Interviewer: The target is a peptidyl-prolyl cis-trans isomerase, with this sequence: MTVDLSKKYSATIKTNHGDIEVDLHAERSPQTVNNFVFLARDGFYDGVIFHRVIEDFMIQGGDPTGSGMGGPGYKFRDELEGEGDYSRGTLAMANAGPNTNGSQFFIMHKDVGLPHSYTIFGSVTDGLDVVDSIASSDTDGNDRPRDEVKISTIEIDEA

The starting minibinder is: MIEIIKVTEEEFSKMVKSDDFQVYDIKRDGEAVIMKFFYKGKKYYLKADSLEDFEELLEKYVNR

The two are predicted to dock like this:
Amino acid sequence: MTVDLSKKYSATIKTNHGDIEVDLHAERSPQTVNNFVFLARDGFYDGVIFHRVIEDFMIQGGDPTGSGMGGPGYKFRDELEGEGDYSRGTLAMANAGPNTNGSQFFIMHKDVGLPHSYTIFGSVTDGLDVVDSIASSDTDGNDRPRDEVKISTIEIDEA
Amino acid sequence: MIEIIKVTEEEFSKMVKSDDFQVYDIKRDGEAVIMKFFYKGKKYYLKADSLEDFEELLEKYVNR
Repeated sequence: MTVDLSKKYSATIKTNHGDIEVDLHAERSPQTVNNFVFLARDGFYDGVIFHRVIEDFMIQGGDPTGSGMGGPGYKFRDELEGEGDYSRGTLAMANAGPNTNGSQFFIMHKDVGLPHSYTIFGSVTDGLDVVDSIASSDTDGNDRPRDEVKISTIEIDEA
Repeated sequence: MIEIIKVTEEEFSKMVKSDDFQVYDIKRDGEAVIMKFFYKGKKYYLKADSLEDFEELLEKYVNR
């Protein structure tokens, strides 16, 4: 683990719809934040799309293949301590079952009472209008935006 | 291929409260929403007729 729990971590997710600024909950989900920070600094998310968007639910991305089946080549444990509050602007990790976190994440568009099955690791501090813009994208039958929504880069800030 | 077992609303209500329950996929099928989950090592799914119905089911059984 390389994140310093005495520091405050935040990120700017820069997209072709605008910037989404997020607080990263390193105290709550240290392994998950460490993974996200590492991948972001490595440029892993550069050019990665939001491949799955459901208005009034969430926007999902972070798969470098864009297929929904990709990841960073490893998996790590869930961090489900605390409350499972999936409110608008919550960042959580997508998974394929227990302890299968990789790189895919989603941002809640609306409050949805999901079961506490997804590691919560951040929250939007600015740019909910950008989340709304992405969430309102025209989608195909697989919830993929017809006009591609692309992350140009994710910038990490430490304080 | 592992078969995914459809559950009734009543079955879901009993499974969702278990420590052995974990959602792993939520997807649209037309207007419908399909939530796939593990329960005691087996794969199941719950189908709601719409996103609104899905949210109502969650409100009723998860966040009451």

Designer: Every structure and outcome here is a prediction, with no binding measurement behind it.

Interviewer: The first round makes binder swaps R28D in the first strand, M35Q in the second strand and L58F in the second helix. What happens?

Designer: They are predicted to be deleterious, so the starting sequence remains the working design. Neither version has a reliable placement on the target, which leaves no contacts to explain the difference.

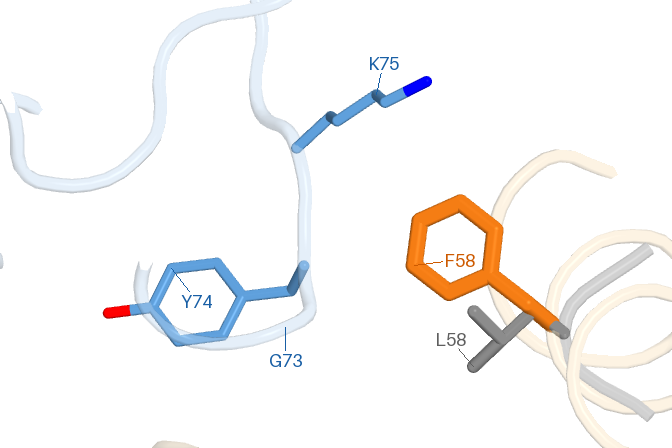
L58F near target Gly73, Tyr74 and Lys75, with the old binder overlaid on the new pose, the old side chain gray, the new one orange and target residues blue. These views use one predicted model apiece and draw its polar contacts as dashes; a bond that most other predictions lack is treated as absent in the text.

Interviewer: What about F54L, L58A and V62A, all in the second helix?

Designer: That combination is expected to hurt and is dropped. Each swap shrinks a hydrophobic side chain, but the binding position is uncertain before and after, so I can't point to a lost contact.

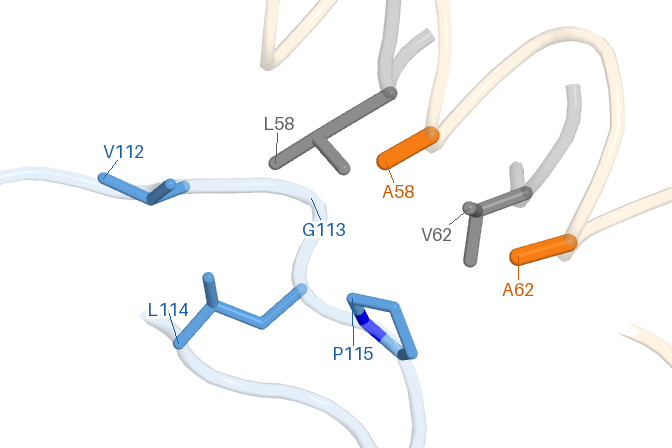
L58A and V62A with target Val112, Gly113, Leu114 and Pro115.

Interviewer: And I26L in the first strand, with F38M in the second?

Designer: These are also predicted to be deleterious, and the starting design stays. Both positions change shape while remaining hydrophobic. There is still no dependable complex to interpret.

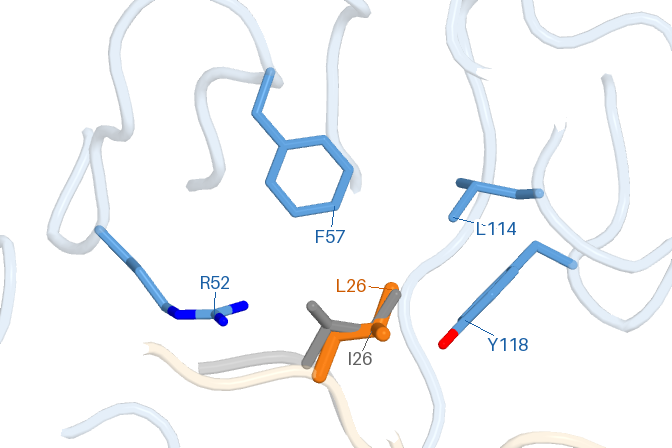
I26L with target Arg52, Phe57, Leu114 and Tyr118.

Interviewer: What do Q22H and R28K do in the first strand?

Designer: They are expected to help greatly, and both enter the working design. The binder now has a well-defined position. Its His22 hydrogen-bonds to target Asp78 and the backbone of Ser117, while resting against Gly97, Pro98 and Ser117. Binder Lys28 lies against target Ile54. Histidine plausibly suits these target loops because it combines a flat ring with hydrogen-bonding nitrogens, though this round can't divide the credit between the swaps.

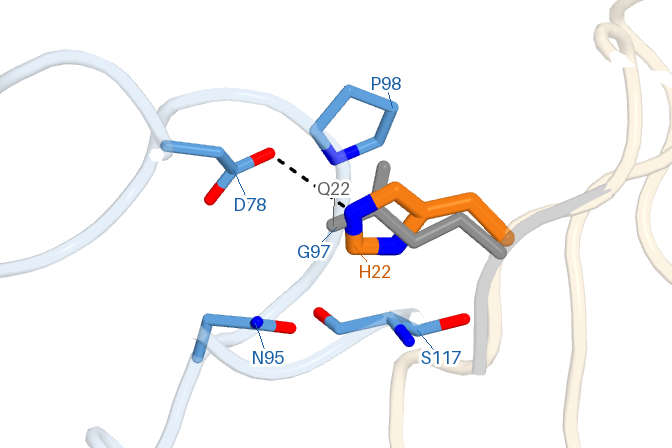
Q22H with target Asp78, Asn95, Gly97, Pro98 and Ser117.

Interviewer: How does H22N fare on its own?

Designer: It is predicted to be strongly deleterious, so His22 stays. Without the ring's contacts to the target loops, the binder no longer docks convincingly. Asparagine can form hydrogen bonds, but it may lack the reach and packing surface needed here.

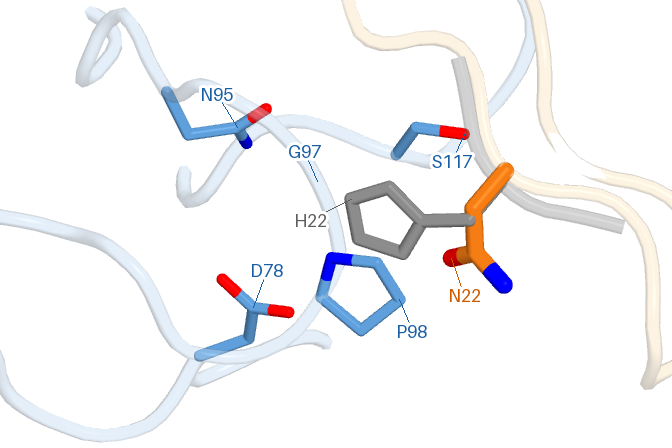
H22N with target Asp78, Asn95, Gly97, Pro98 and Ser117.

Interviewer: And H22K?

Designer: Lysine is expected to hurt badly too, and it is discarded. A positive charge might seem a good partner for target Asp78, yet the placement becomes uncertain again. I infer that histidine's shape and bonding geometry matter more than simply being polar or charged.

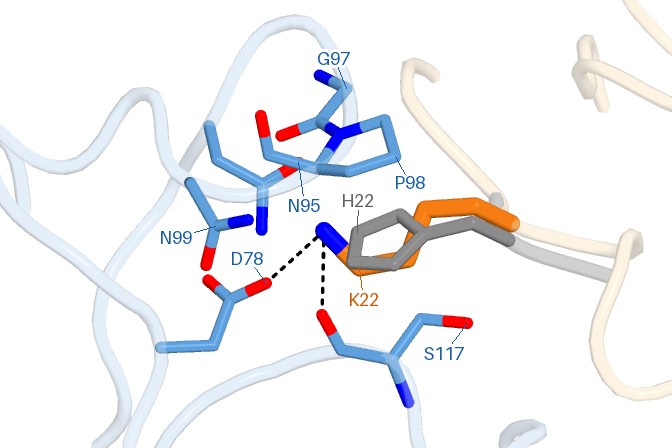
H22K with target Asp78, Asn95, Gly97, Pro98, Asn99 and Ser117.

Interviewer: What comes of V23E with K28E, in the same strand?

Designer: The pair is predicted to be highly deleterious and isn't kept. In the working design, Val23 touches target Pro115, Ser117 and Tyr118, and Lys28 touches target Ile54. With the glutamates, no clear binding mode survives. Burying a charge at position 23 could be costly, and Glu28 could be repelled by target Glu55 and Asp56. Either swap might be responsible.

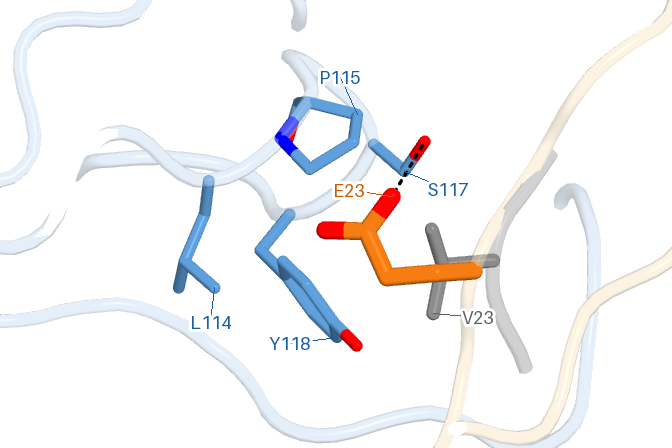
V23E with target Leu114, Pro115, Ser117 and Tyr118.

Interviewer: What about V23A alone?

Designer: That is predicted to be beneficial and joins the working design. Ala23 keeps the backbone hydrogen bond to target Ser117 and the contacts with Pro115 and Tyr118, but gives up valine's packing against Ser117. Binder Tyr24 gains contact with target Asn95 and a backbone hydrogen bond to Tyr118, while binder Val16 loses touch with target Pro115. The smaller side chain may let the strand settle more closely.

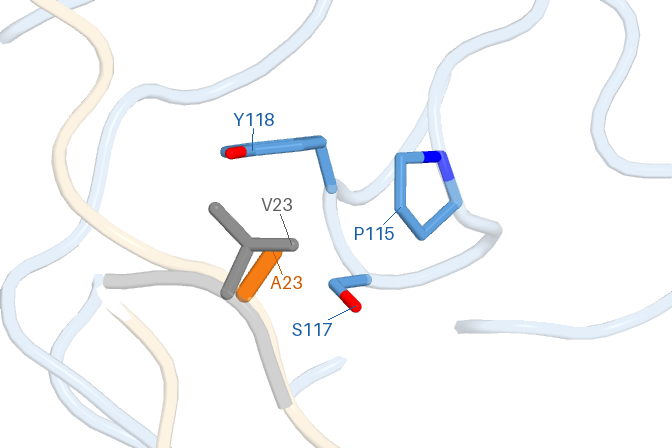
V23A with target Pro115, Ser117 and Tyr118.

Interviewer: The next round pairs I2N, near the binder's amino terminus, with E55K in the second helix. What is the result?

Designer: Together they are expected to help, and both carry forward. Position 2 has no lasting target contact either way. Binder Glu55 only grazes target Asp56 and Val112, whereas Lys55 hydrogen-bonds to the Asp56 backbone and packs against Val112. Replacing a negative charge beside an acidic loop is a plausible explanation, although a contribution from I2N can't be excluded.

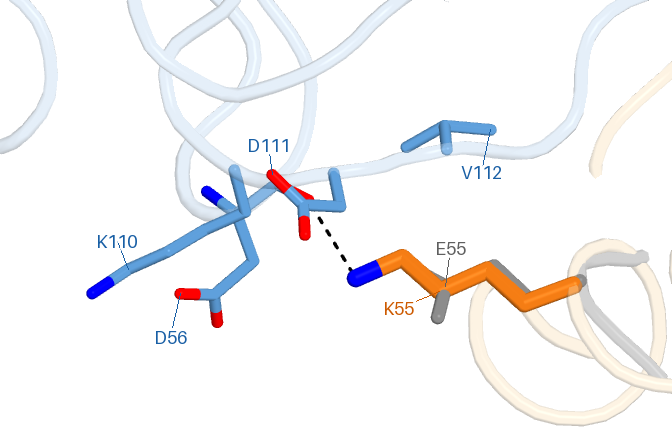
E55K with target Asp56, Lys110, Asp111 and Val112.

Interviewer: How about K27Y in the first strand, K36E in the second and R64Q at the carboxyl terminus?

Designer: The set is predicted to be beneficial, so the working design takes all three. The contacts don't show why. Binder Tyr27 just brushes target Arg52, as the lysine does, and positions 36 and 64 make no consistent contact before or after. Binder Ala23 even loses its contact with target Pro115.

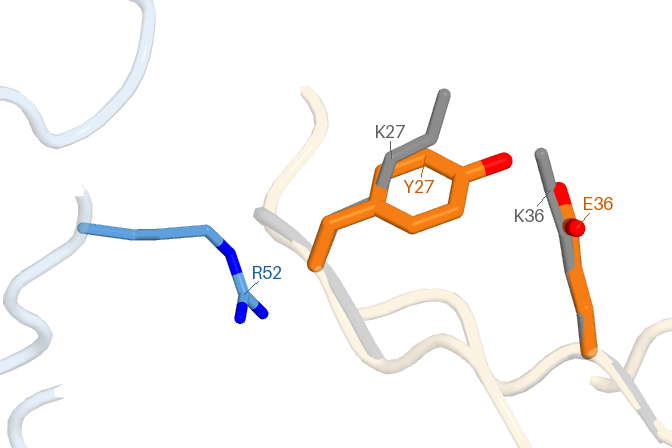
K27Y and K36E with target Arg52.

Interviewer: What happens with Y24Q in the first strand and L51G in the second helix?

Designer: They are expected to hurt severely, and neither is retained. Binder Tyr24 spreads across target Asn95, Ala96 and Gly97. Of those, Gln24 reaches only Ala96, though the backbone bond to Tyr118 persists. Gly51 loses leucine's packing against target Asp56 and Phe57, and glycine may also loosen the helix. Binder Lys55 comes off target Val112, while binder Ala23 regains Pro115. The loss of packing at both swapped sites probably outweighs that gain.

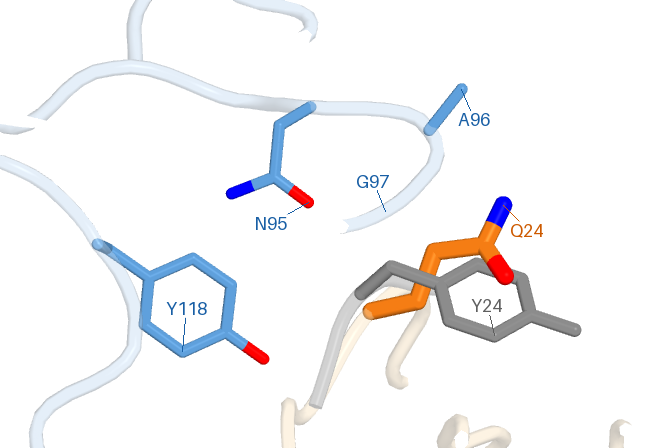
Y24Q with target Asn95, Ala96, Gly97 and Tyr118.

Interviewer: And Y24K, D25Y and L58Q together?

Designer: This round is predicted to be strongly deleterious, leaving the working design unchanged. The variant can't be placed reliably. It removes the Tyr24 ring from the target loop around Ala96 and replaces Leu58, which sits against target Gly113 and Leu114, with a polar residue. It also adds bulk where binder Asp25 only skims target Asn95. Any of these could disrupt the fit.

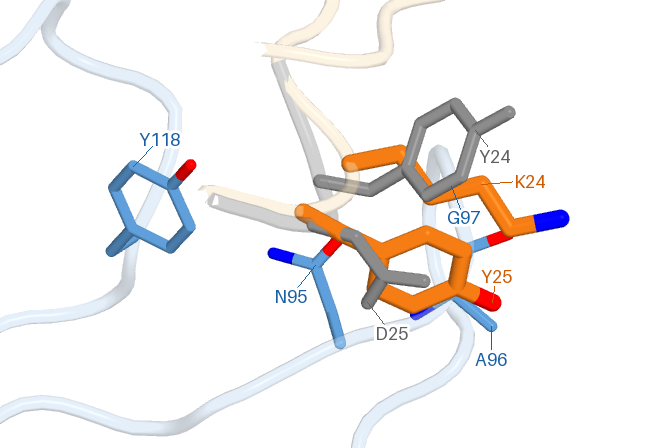
Y24K and D25Y, with the variant overlaid on the earlier design's pose, beside target Asn95, Ala96, Gly97 and Tyr118.

Interviewer: What about F38Y in the second strand, with D53E in the second helix?

Designer: They are predicted to be neutral and aren't adopted. Either ring at binder position 38 lies against target Gly97 and Pro98, so the added hydroxyl seems to offer little. Position 53 stays acidic and doesn't engage the target steadily.

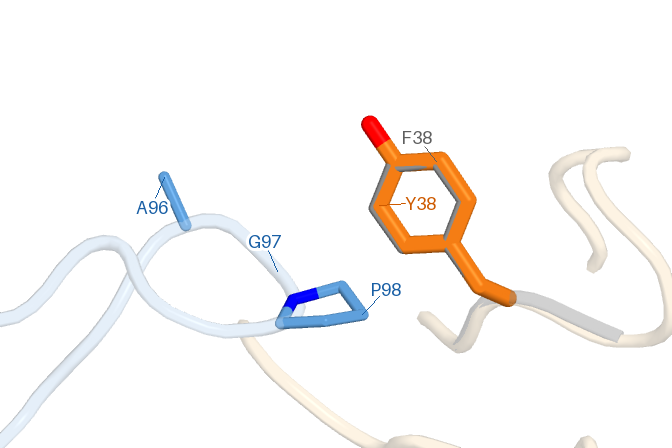
F38Y with target Ala96, Gly97 and Pro98.

Interviewer: How does A23W fare?

Designer: Tryptophan is expected to hurt a great deal, so alanine stays. Ala23 sits against target Tyr118 with its backbone bonded to Ser117, whereas the Trp23 variant finds no convincing position. Since alanine also outperforms valine, the likely reason is limited room where the strand meets this loop.

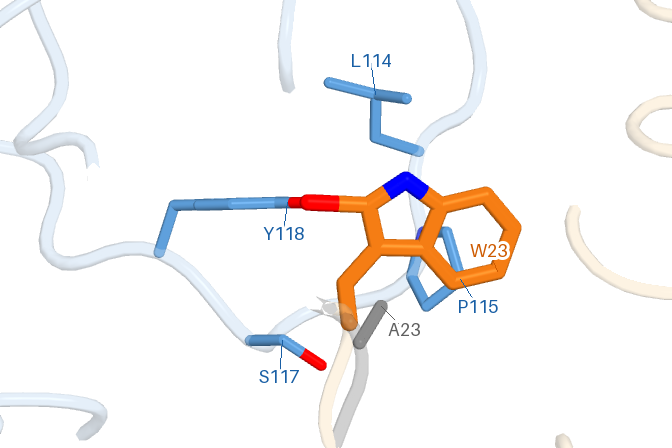
A23W with target Leu114, Pro115, Ser117 and Tyr118.

Interviewer: What do H22Y, A23Y and M35V do in combination?

Designer: They are predicted to be highly deleterious and are set aside. In the current working design, His22 hydrogen-bonds to target Asn95 rather than Asp78 and keeps its other loop contacts. Binder Ala23 meets target Tyr118, and binder Met35 meets Pro115. After the swaps, the whole arrangement is in doubt. Crowding by the tyrosines would fit the earlier rounds, but the shorter reach of Val35 could also matter.

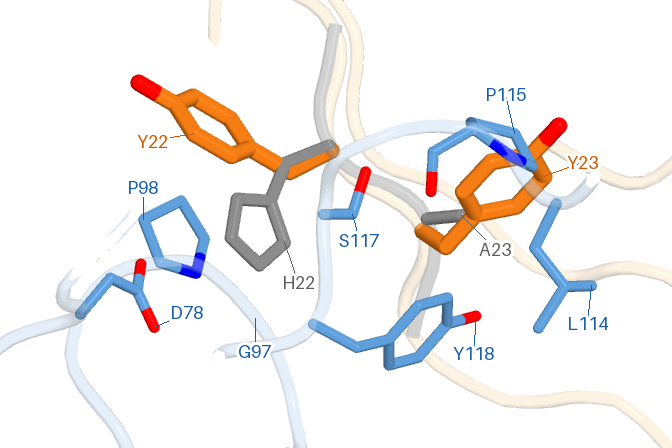
A23Y and H22Y, with the variant overlaid on the earlier design's pose, beside target Asp78, Gly97, Pro98, Pro115, Ser117 and Tyr118.

Interviewer: And I26Y in the first strand, with V62Q in the second helix?

Designer: These are expected to hurt substantially, so both are dropped. Tyr26 keeps isoleucine's backbone bond to target Arg52 and its packing against Phe57, and adds Met58 and Tyr118. Gln62 touches target Pro115, as valine does. Binder Asp25 gains a salt bridge to target Arg52, and binder Ala23 and Phe54 pick up target Pro115 and Phe57, respectively. However, binder Tyr24 loses its contact with target Asn95 and its backbone bond to Tyr118. The larger ring may shift the strand, or glutamine may suit the proline surface poorly. Extra contacts don't guarantee a better predicted fit.

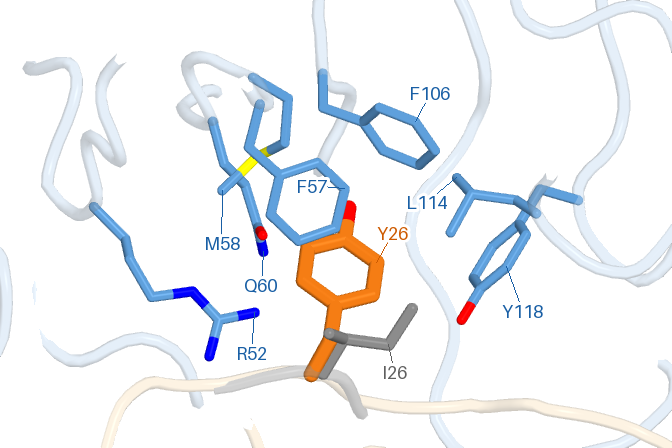
I26Y with target Arg52, Phe57, Met58, Gln60, Phe106, Leu114 and Tyr118.

Interviewer: What about Y24F alone?

Designer: Removing that hydroxyl is predicted to be deleterious, so Tyr24 remains. Phe24 still touches target Asn95 and Ala96 and keeps the backbone bond to Tyr118, but it loses Gly97. Binder Ala23 regains target Pro115. Tyrosine may simply cover the Asn95 to Gly97 loop more fully.

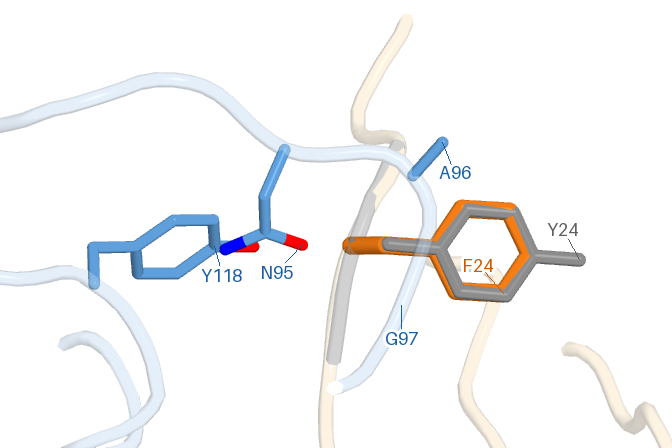
Y24F with target Asn95, Ala96, Gly97 and Tyr118.

Interviewer: Which design comes out best overall?

Designer: The one carrying I2N, Q22H, V23A, K27Y, R28K, K36E, E55K and R64Q. It is predicted to be far better than the start, with a confidently modelled interface.

Its sequence is: MNEIIKVTEEEFSKMVKSDDFHAYDIYKDGEAVIMEFFYKGKKYYLKADSLEDFKELLEKYVNQ

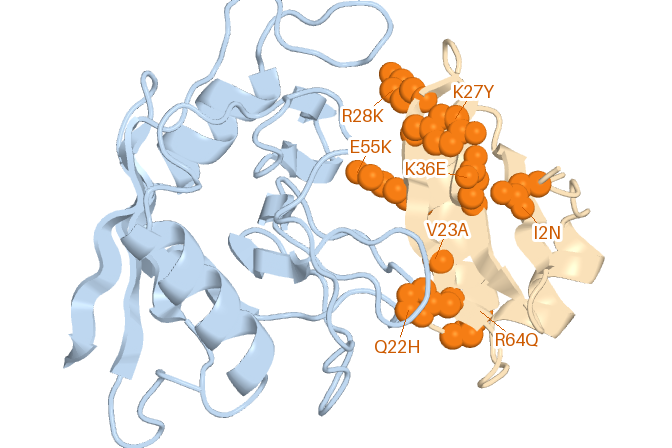
The whole final complex, with the target pale blue, the binder pale orange and side chains that differ from the start shown as orange spheres.

Interviewer: So what does this target want from a binder?

Designer: The predictions favor a first strand held by backbone hydrogen bonds from binder positions 23, 24 and 26 to target Ser117, Tyr118 and Arg52. Single swaps give the clearest preferences: histidine at 22 for packing and hydrogen bonding, a small alanine at 23, and tyrosine over phenylalanine at 24.

The rest is less certain, because it comes from grouped swaps and modelled contacts. Hydrophobic binder residues cover several target patches: Ile26 and Leu51 meet Phe57, Leu58 meets Gly113 and Leu114, and Val16, Phe21, Met35 and Val62 gather around Pro115 in the final model. An aromatic ring at binder position 38 covers target Gly97 and Pro98, while binder lysines at 28 and 55 suit the region around target Ile54 and Asp56.

The predictions argue against replacing binder His22 or adding bulk at 23. More tentatively, they disfavor negative charge at 23 and 28, stripping hydrophobic side chains from the second helix, and gaining contacts at the cost of the strand's backbone bonds.